A lysine on a loop of the target, a RidA family protein, is the only charged residue that the starting minibinder contacts. All structures and binding effects described here are computed, and none has been measured.

Target sequence: MKNIIHDIGVASQIGKYSDAVEAPSTSRLLFLSGTPGLTSDGHLPESFEGQAEQAWRNILALLERAAMGPEHLVKISQYLIRPEDISRYPPIRAKWLGDHRPASMLVVIPALVRPDFLIEIEAFAVAPR

Starting binder: GREEAKEVIMYLLEKGEIGPFGIIAILYSMGFSDEEAIEILREMLDELEDKAEESPEVRKQYEILQKALEELEKRAQ

The two are predicted to dock like this:
């Protein structure tokens, strides 16, 4: 059973993501907690680019733990702190997502739980049982 | 700067990663005024014009840039 992409022409006016992704009711679900760009031993890269790359590495590692890959992502929510990072983020996202187009939200918010976190990414993934 | 903006936008256009309003968002996020963003888009359209006549892929990139320009020009009026 494959996911179904529904497009109404809004997402394509902005970026590479789907307006909606519908998963079969029989799918096994993976809910990924929001992850900042922290390594497992607590290192935080100084730059936005370093943190964004690390956040994606964490997501891929979690997917792998569940025998999944980026193709199983159905929804991602990306939280930035600084508006100027909006231009820096899409090339990094494109590298990690390739041709996959999960449903997506990208927003700039006032703060994350630590002031030095510049990005946090929450994700949902599905796979056949 | 301007060249950096053009490089990022062209990279994303070539990958099919961005639409007109995404381009505008990038230009604003880099701190450009409406007037500066309009100038950047006009330069990019000029640079692509000959290739857009020869390549369907580049023509699509050109059309996306043109739509972004049209939207910014509406704001400036």
């Amino acid at each position: 059973m494959k996911n179904i992409i529904h497009d109404i022409g809004v997402a394509s006016q902005i970026g590479k993501y789907s307006d909606a992704v519908e998963a079969p009711s029989t799918s096994r679900l993976l809910f990924l907690s929001g992850t900042p760009g922290l390594t497992s031993d607590g290192h935080l890269p100084e730059s936005f680019e370093g943190q964004a790359e690390q956040a994606w590495r964490n997501i891929l590692a979690l997917l792998e733990r569940a025998a999944m890959g980026p193709e199983h992502l159905v929804k991602i929510s990306q939280y930035l702190i600084r508006p100027e990072d909006i231009s820096r983020y899409p090339p990094i996202r494109a590298k990690w997502l390739g041709d996959h187009r999960p449903a997506s939200m990208l927003v700039v918010i006032p703060a994350l739980v630590r002031p030095d976190f510049l990005i946090e990414i929450e994700a949902f993934a599905v796979a056949p049982r | 700067g301007r060249e950096e903006a053009k490089e990022v936008i062209m990279y994303l256009l070539e990958k099919g990663e961005i639409g007109p309003f995404g381009i505008i968002a990038i230009l604003y996020s880099m701190g450009f005024s409406d007037e500066e963003a309009i100038e950047i888009l006009r330069e990019m359209l000029d640079e692509l014009e000959d290739k857009a006549e020869e390549s369907p892929e580049v023509r699509k990139q050109y059309e996306i840039l043109q739509k972004a320009l049209e939207e910014l020009e509406k704001r400036a009026q």

The binder's first two helices, and the loop between them, meet two patches on the target: Gln13 to Lys16, and a helical stretch from Ile86 to Ala94. Residues belong to the binder unless marked as the target's.

## Candidate 1

Problem: Glu70, in helix 4, has no steady target contact. Does Glu70Arg strengthen the predicted hold?

Solution: No, it stays roughly where it was. Arginine also finds no partner, which probably explains why reversing the charge matters little. The replacement is dropped.

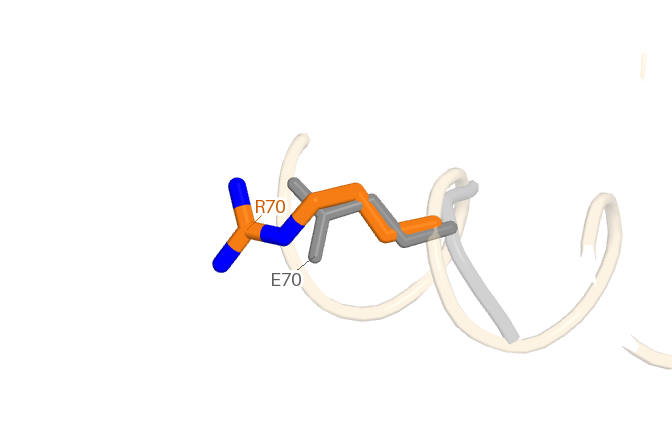
Glu70Arg, with the old side chain gray and the new one orange; target residues, blue in these close-ups, are too distant to appear. Each close-up shows one of several predicted models, with close polar atoms joined by dashes; only those that persist from model to model count as bonds in the text.

## Candidate 2

Problem: Ile9 makes no steady target contact, while Gly22 grazes target Gln13 and Ile14. Do Ile9Leu and Gly22Ser undermine predicted binding?

Solution: Yes, severely, and no reliable pose emerges. Serine may crowd a spot that glycine leaves open, though either replacement could be responsible.

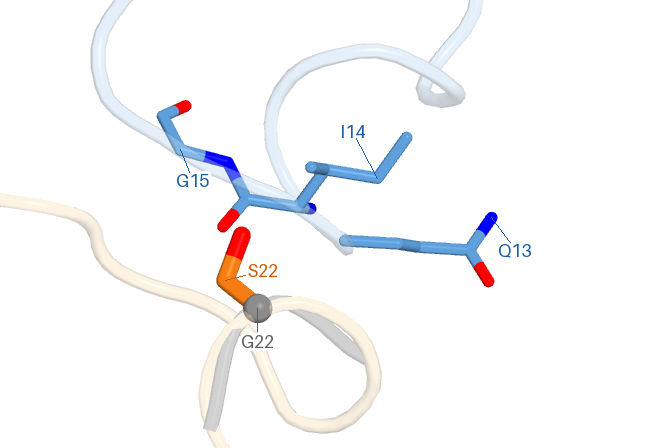
Gly22Ser, overlaid on the earlier pose near target Gln13, Ile14 and Gly15.

## Candidate 3

Problem: Gly19 and Phe21 form backbone hydrogen bonds with target Ile14 and Gln13, respectively. Phe21 also rests against that glutamine, and Ala25 brushes target Ile86. Is predicted binding better after Gly19Lys, Phe21Leu and Ala25Ser?

Solution: It is far worse, with no dependable placement. Glycine allows backbone angles that lysine resists, so the loop may be distorted, but the three effects cannot be separated.

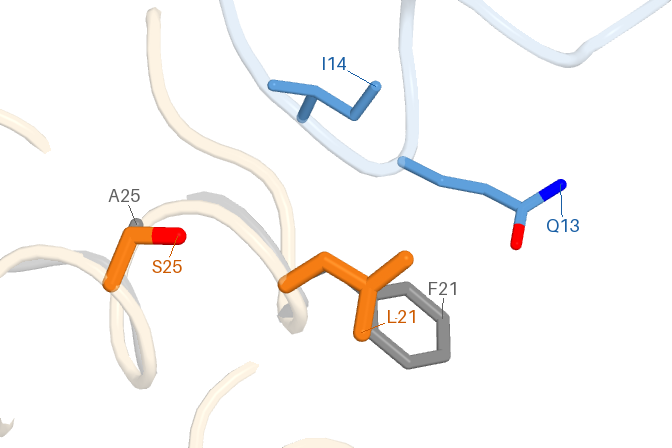
Ala25Ser and Phe21Leu, overlaid on the earlier pose beside target Gln13 and Ile14.

## Candidate 4

Problem: Glu17 makes a salt bridge and a backbone hydrogen bond with target Lys16, and lies against it and target Ala94. Gly19 pairs with target Ile14. Ser29 touches target Ile86 and hydrogen-bonds to target Ser87's backbone. Do Glu17Gln, Gly19Tyr and Ser29Ile tighten the modelled grip?

Solution: No, it becomes much weaker, and the pose is uncertain. Losing Gly19 again is a plausible cause, as is losing serine's hydroxyl.

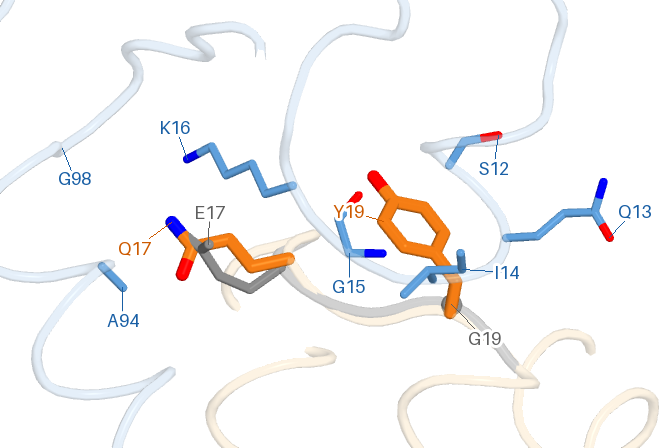
Glu17Gln and Gly19Tyr, overlaid on the earlier pose near target Ile14, Lys16 and Ala94.

## Candidate 5

Problem: Gly16, in the loop, only skims target Lys16. Does Gly16Asp undermine the best design so far?

Solution: No, predicted binding keeps pace, though the replacement is not retained. Aspartate also only skims the lysine, perhaps because Glu17 already pairs with that charge.

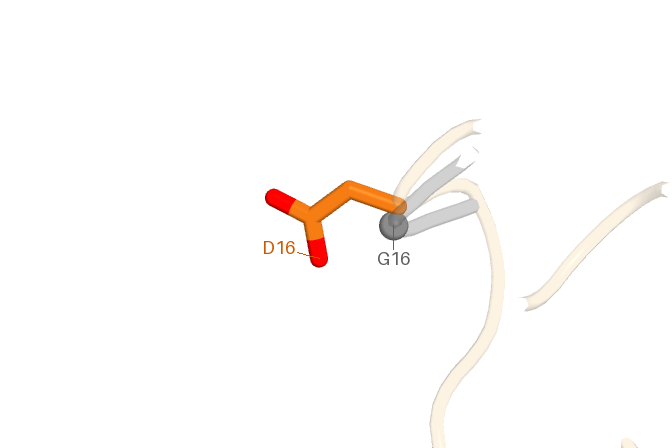
Gly16Asp, with no target residue near enough to show.

## Candidate 6

Problem: Glu17 touches target Lys16 and Ala94 and supplies the salt bridge. Is binding better after Glu17Gln alone, or not?

Solution: Better, by prediction, and this becomes the best design so far. Glutamine gives up the bridge, keeps the packing and backbone bond, and hydrogen-bonds to target Gly98's backbone. Its amide can donate a hydrogen bond where a carboxylate cannot, which may explain the gain.

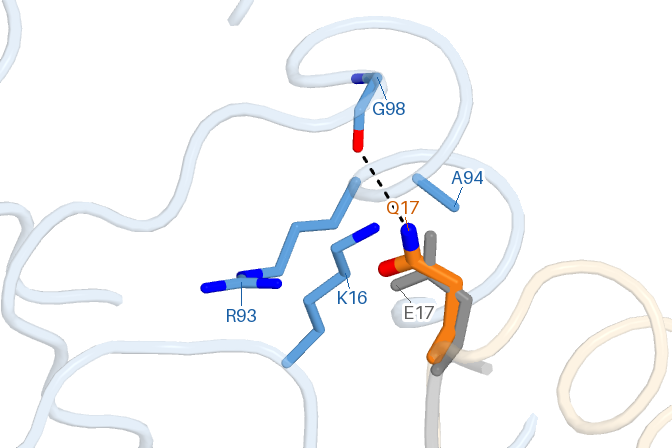
Glu17Gln among target Lys16, Arg93, Ala94 and Gly98.

## Candidate 7

Problem: Pro20 and Phe21 lie against target Gln13, and Met30 against target Ser87. Do Pro20Gln, Phe21Met and Met30Ser strengthen predicted binding?

Solution: No, it weakens. Gln20 and Met21 both make backbone bonds with target Gln13, Met21 reaches target Ile14, and Val8 settles against target Pro91. However, Ser30 scarcely reaches target Ser87, and Ser29 loses its bond to that residue's backbone. These losses may outweigh the gains.

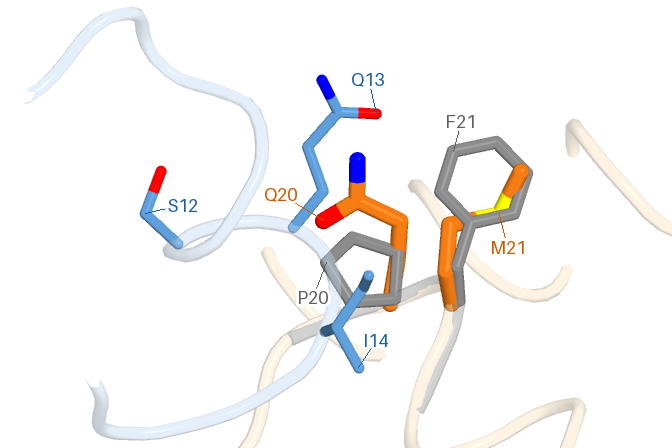
Phe21Met and Pro20Gln beside target Ser12, Gln13 and Ile14.

## Candidate 8

Problem: Pro20 sits against target Gln13 at the start of helix 2. Does Pro20Leu alone undermine predicted binding?

Solution: Yes, heavily, leaving no trustworthy pose. Proline suits the start of a helix, yet the candidate carrying glutamine here still docked, so leucine's branched, nonpolar bulk may be the difficulty.

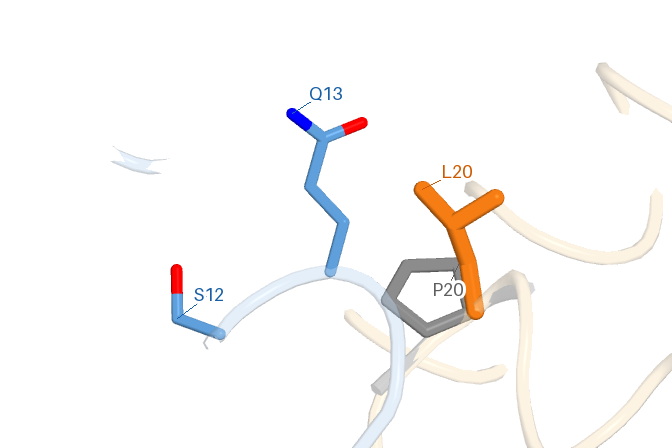
Pro20Leu, overlaid on the earlier pose next to target Ser12 and Gln13.

## Candidate 9

Problem: Lys15, in helix 1, lightly touches target Lys16. Is predicted binding better after Lys15Glu?

Solution: It is essentially unchanged, and Lys15 stays. Glutamate forms no salt bridge and touches just as lightly, suggesting that charge here counts for little.

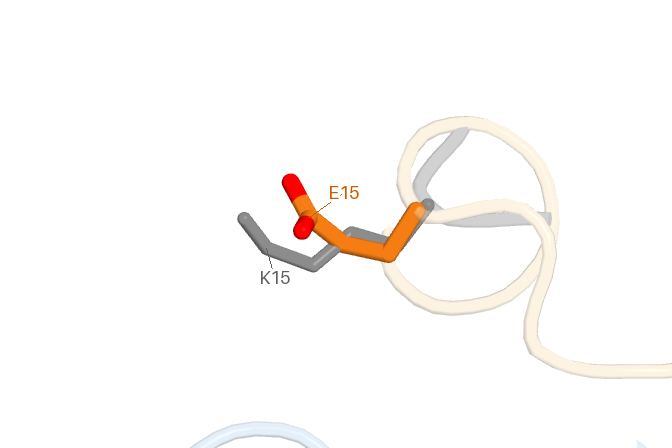
Lys15Glu, with no target residue close enough to draw.

## Candidate 10

Problem: Val8 grazes target Ser87 and Pro91, Phe21 holds target Gln13, and Met30 rests on target Ser87. Do Val8Phe, Phe21His and Met30Tyr strengthen the predicted hold?

Solution: No, it weakens, and the binder docks differently. Phe8 meets target Glu64 and Ala67, His21 meets target Gly98, and Tyr30 hydrogen-bonds to target Glu64. The new rings may fit the original site poorly, but none can be singled out.

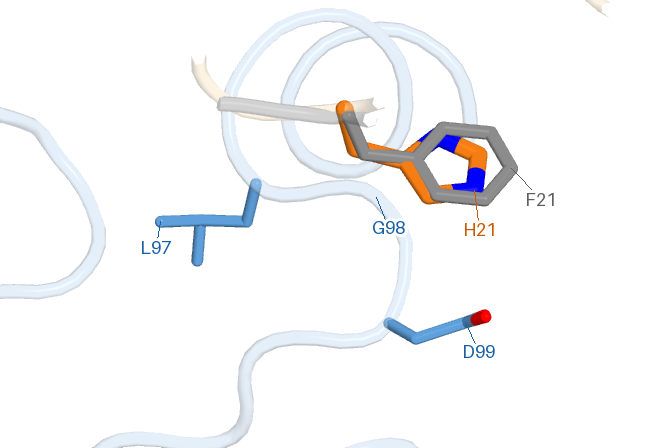
Phe21His near target Leu97, Gly98 and Asp99, with the old binder overlaid on the new pose.

## Candidate 11

Problem: Leu12 nestles against target Pro90 and Pro91, while Lys15 brushes target Lys16. Do Leu12Phe and Lys15Arg undermine predicted binding?

Solution: Yes, greatly, and no convincing pose remains. Since position 15 tolerated a charge reversal, the likelier cause is a phenylalanine too large for the space against the prolines.

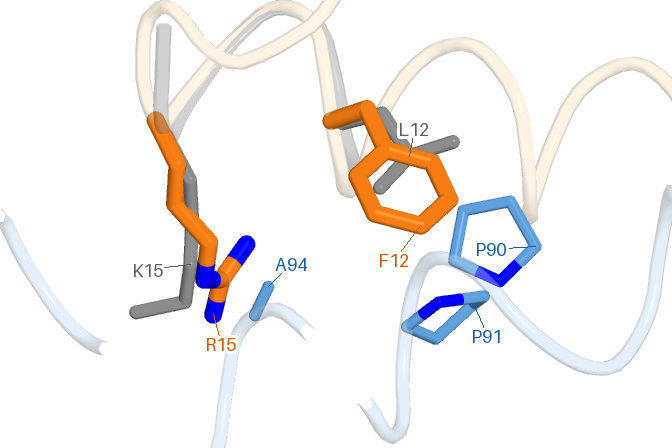
Leu12Phe and Lys15Arg, overlaid on the earlier pose by target Pro90, Pro91 and Ala94.

## Candidate 12

Problem: Gly16 skims target Lys16, and Ile18 skims target Ile14 and Gly15. Is predicted binding better after Gly16Asp and Ile18Val?

Solution: It is about the same, so neither is kept. With glutamine at position 17, Asp16 now forms a salt bridge to target Lys16, while Val18 stays marginal. An exposed bridge may barely repay the cost of displacing water.

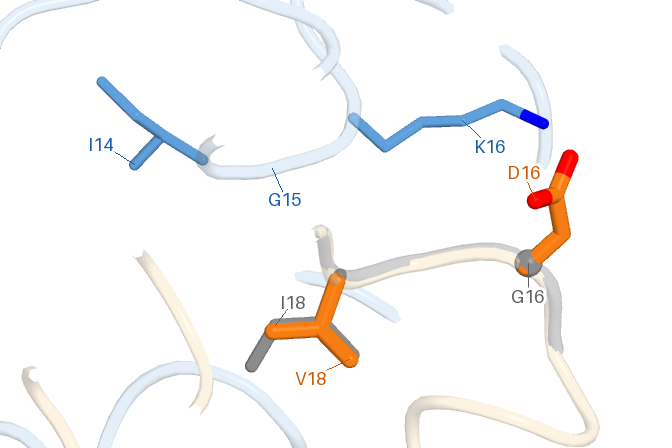
Gly16Asp and Ile18Val alongside target Ile14, Gly15 and Lys16.

## Candidate 13

Problem: Gly16 grazes target Lys16, and Leu45, in helix 3, has no steady target contact. Do Gly16Asp and Leu45Ala strengthen predicted binding?

Solution: Yes, and both are carried forward. Asp16 again bridges to target Lys16, while Ala45 stays off the interface. The same bridge brought no gain in the previous candidate, so the contacts do not fully explain this one.

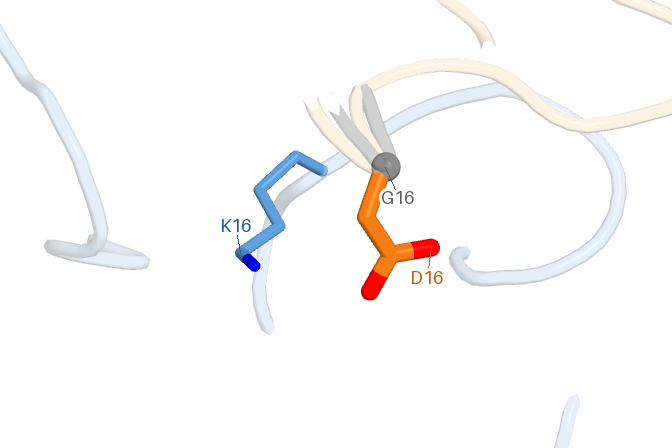
Gly16Asp next to target Lys16.

## Candidate 14

Problem: Val8 only just reaches target Ser87 and Pro91. Does Val8Leu undermine what the best design so far does well?

Solution: No, it improves predicted binding and is kept. Leucine packs against both residues, probably filling a gap that the shorter valine leaves. Ser29 gains hydrogen bonds to the backbones of target Pro83 and Glu84, although Leu12 loses its packing against target Pro91.

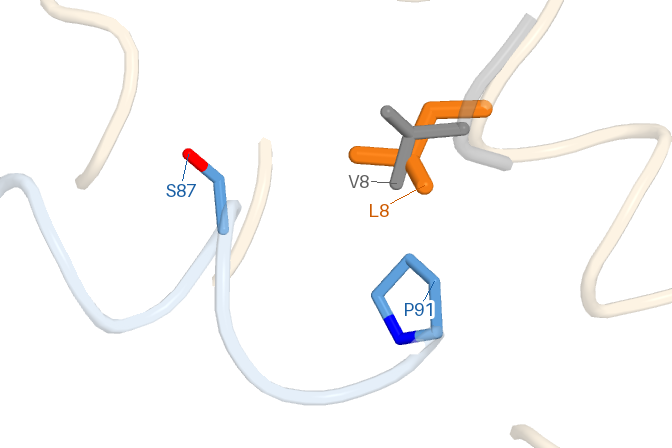
Val8Leu facing target Ser87 and Pro91.

## Candidate 15

Problem: Ile18 brushes target Ile14 and Gly15. Is predicted binding better after Ile18Phe, or not?

Solution: It is worse. The ring reaches target Pro90, and Gly22 gains a backbone bond with target Ile14, but Gln17 loses its bond to target Gly98. The extra bulk may shift the loop unfavorably.

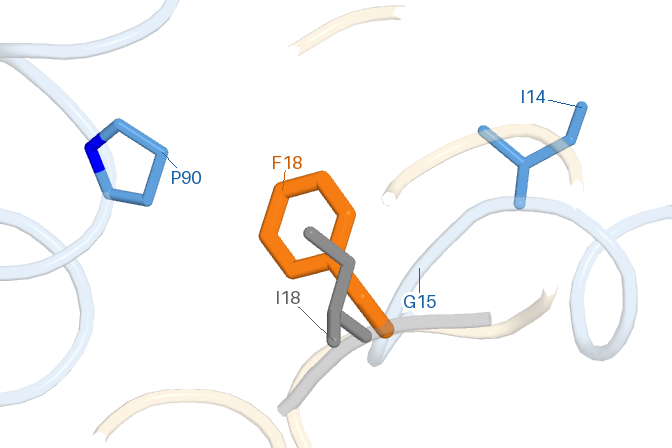
Ile18Phe among target Ile14, Gly15 and Pro90.

## Candidate 16

Problem: Tyr11 lies against target Pro91, Lys15 grazes target Lys16, and Glu49 has no steady target contact. Do Tyr11Trp, Lys15Asn and Glu49Arg strengthen the predicted hold?

Solution: Yes, and all three are carried forward. Trp11 covers target Pro91 and Ala94, and Ile26 gains target Pro90. Asn15 remains peripheral and Arg49 finds no partner. The broader ring is a plausible contributor, though it is not tested alone. Gln17 loses its bond to target Gly98, so that bond appears dispensable.

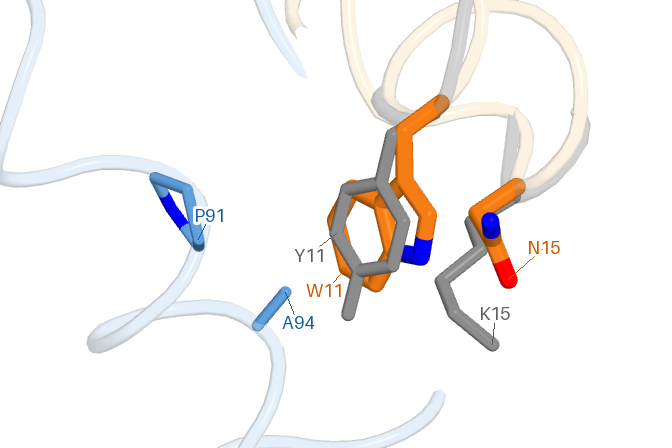
Tyr11Trp and Lys15Asn near target Pro91 and Ala94.

## Candidate 17

Problem: Ile18 still lightly touches target Ile14 and Gly15. Does Ile18Val alone undermine predicted binding?

Solution: No, it keeps pace, but is not adopted. Valine makes the same light contacts, suggesting that isoleucine's extra carbon adds little, although Ile26 slips off target Pro90.

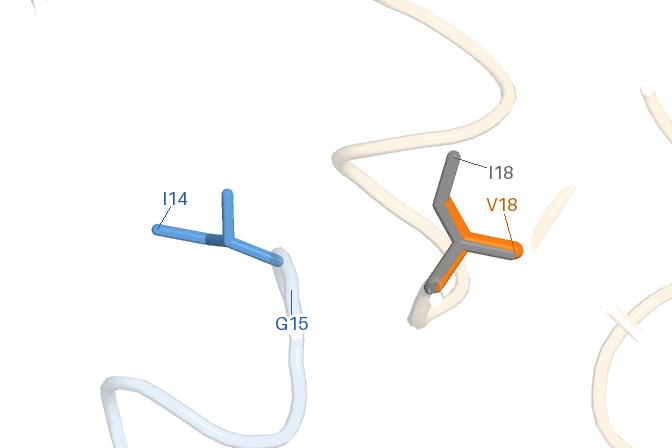
Ile18Val beside target Ile14 and Gly15.

## What the target wants

The best design overall is candidate 16, which is predicted to bind far better than the start, with a confidently modelled interface. It carries Val8Leu, Tyr11Trp, Lys15Asn, Gly16Asp, Glu17Gln, Leu45Ala and Glu49Arg.

Final binder: GREEAKELIMWLLENDQIGPFGIIAILYSMGFSDEEAIEILREMADELRDKAEESPEVRKQYEILQKALEELEKRAQ

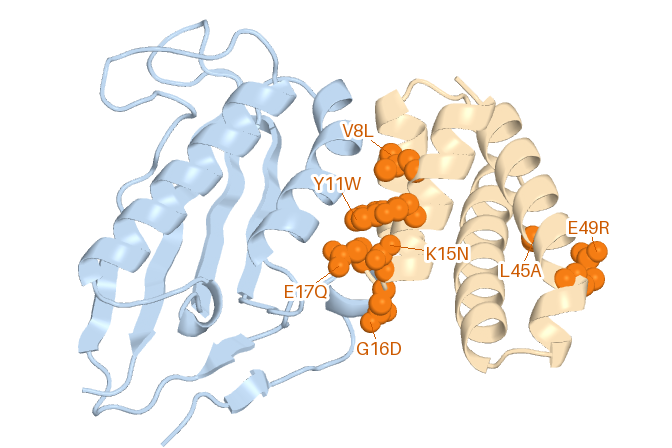
The final complex, with the target pale blue, the binder pale orange and the side chains that differ from the start as orange spheres.

Against target Ser87, Pro90, Pro91 and Ala94, the predictions favor well-fitted nonpolar side chains: Leu8, Trp11, Leu12, Ile26 and Met30. Beside them, Ser29 offers a small hydroxyl-bearing side chain to the backbone of target Pro83, Glu84 and Ser87.

Along target Gln13 to Lys16, they favor backbone pairing through Gln17, Gly19 and Phe21, with Pro20 and Phe21 resting on target Gln13. Neutral glutamine suits position 17 better than glutamate. A salt bridge to target Lys16 seems optional, since the final model shows none.

The predictions argue against phenylalanine at position 18 and leucine at position 20. Less certainly, because other replacements came with them, they discourage aromatic rings at positions 8 and 12 and any side chain in place of Gly19 or Gly22.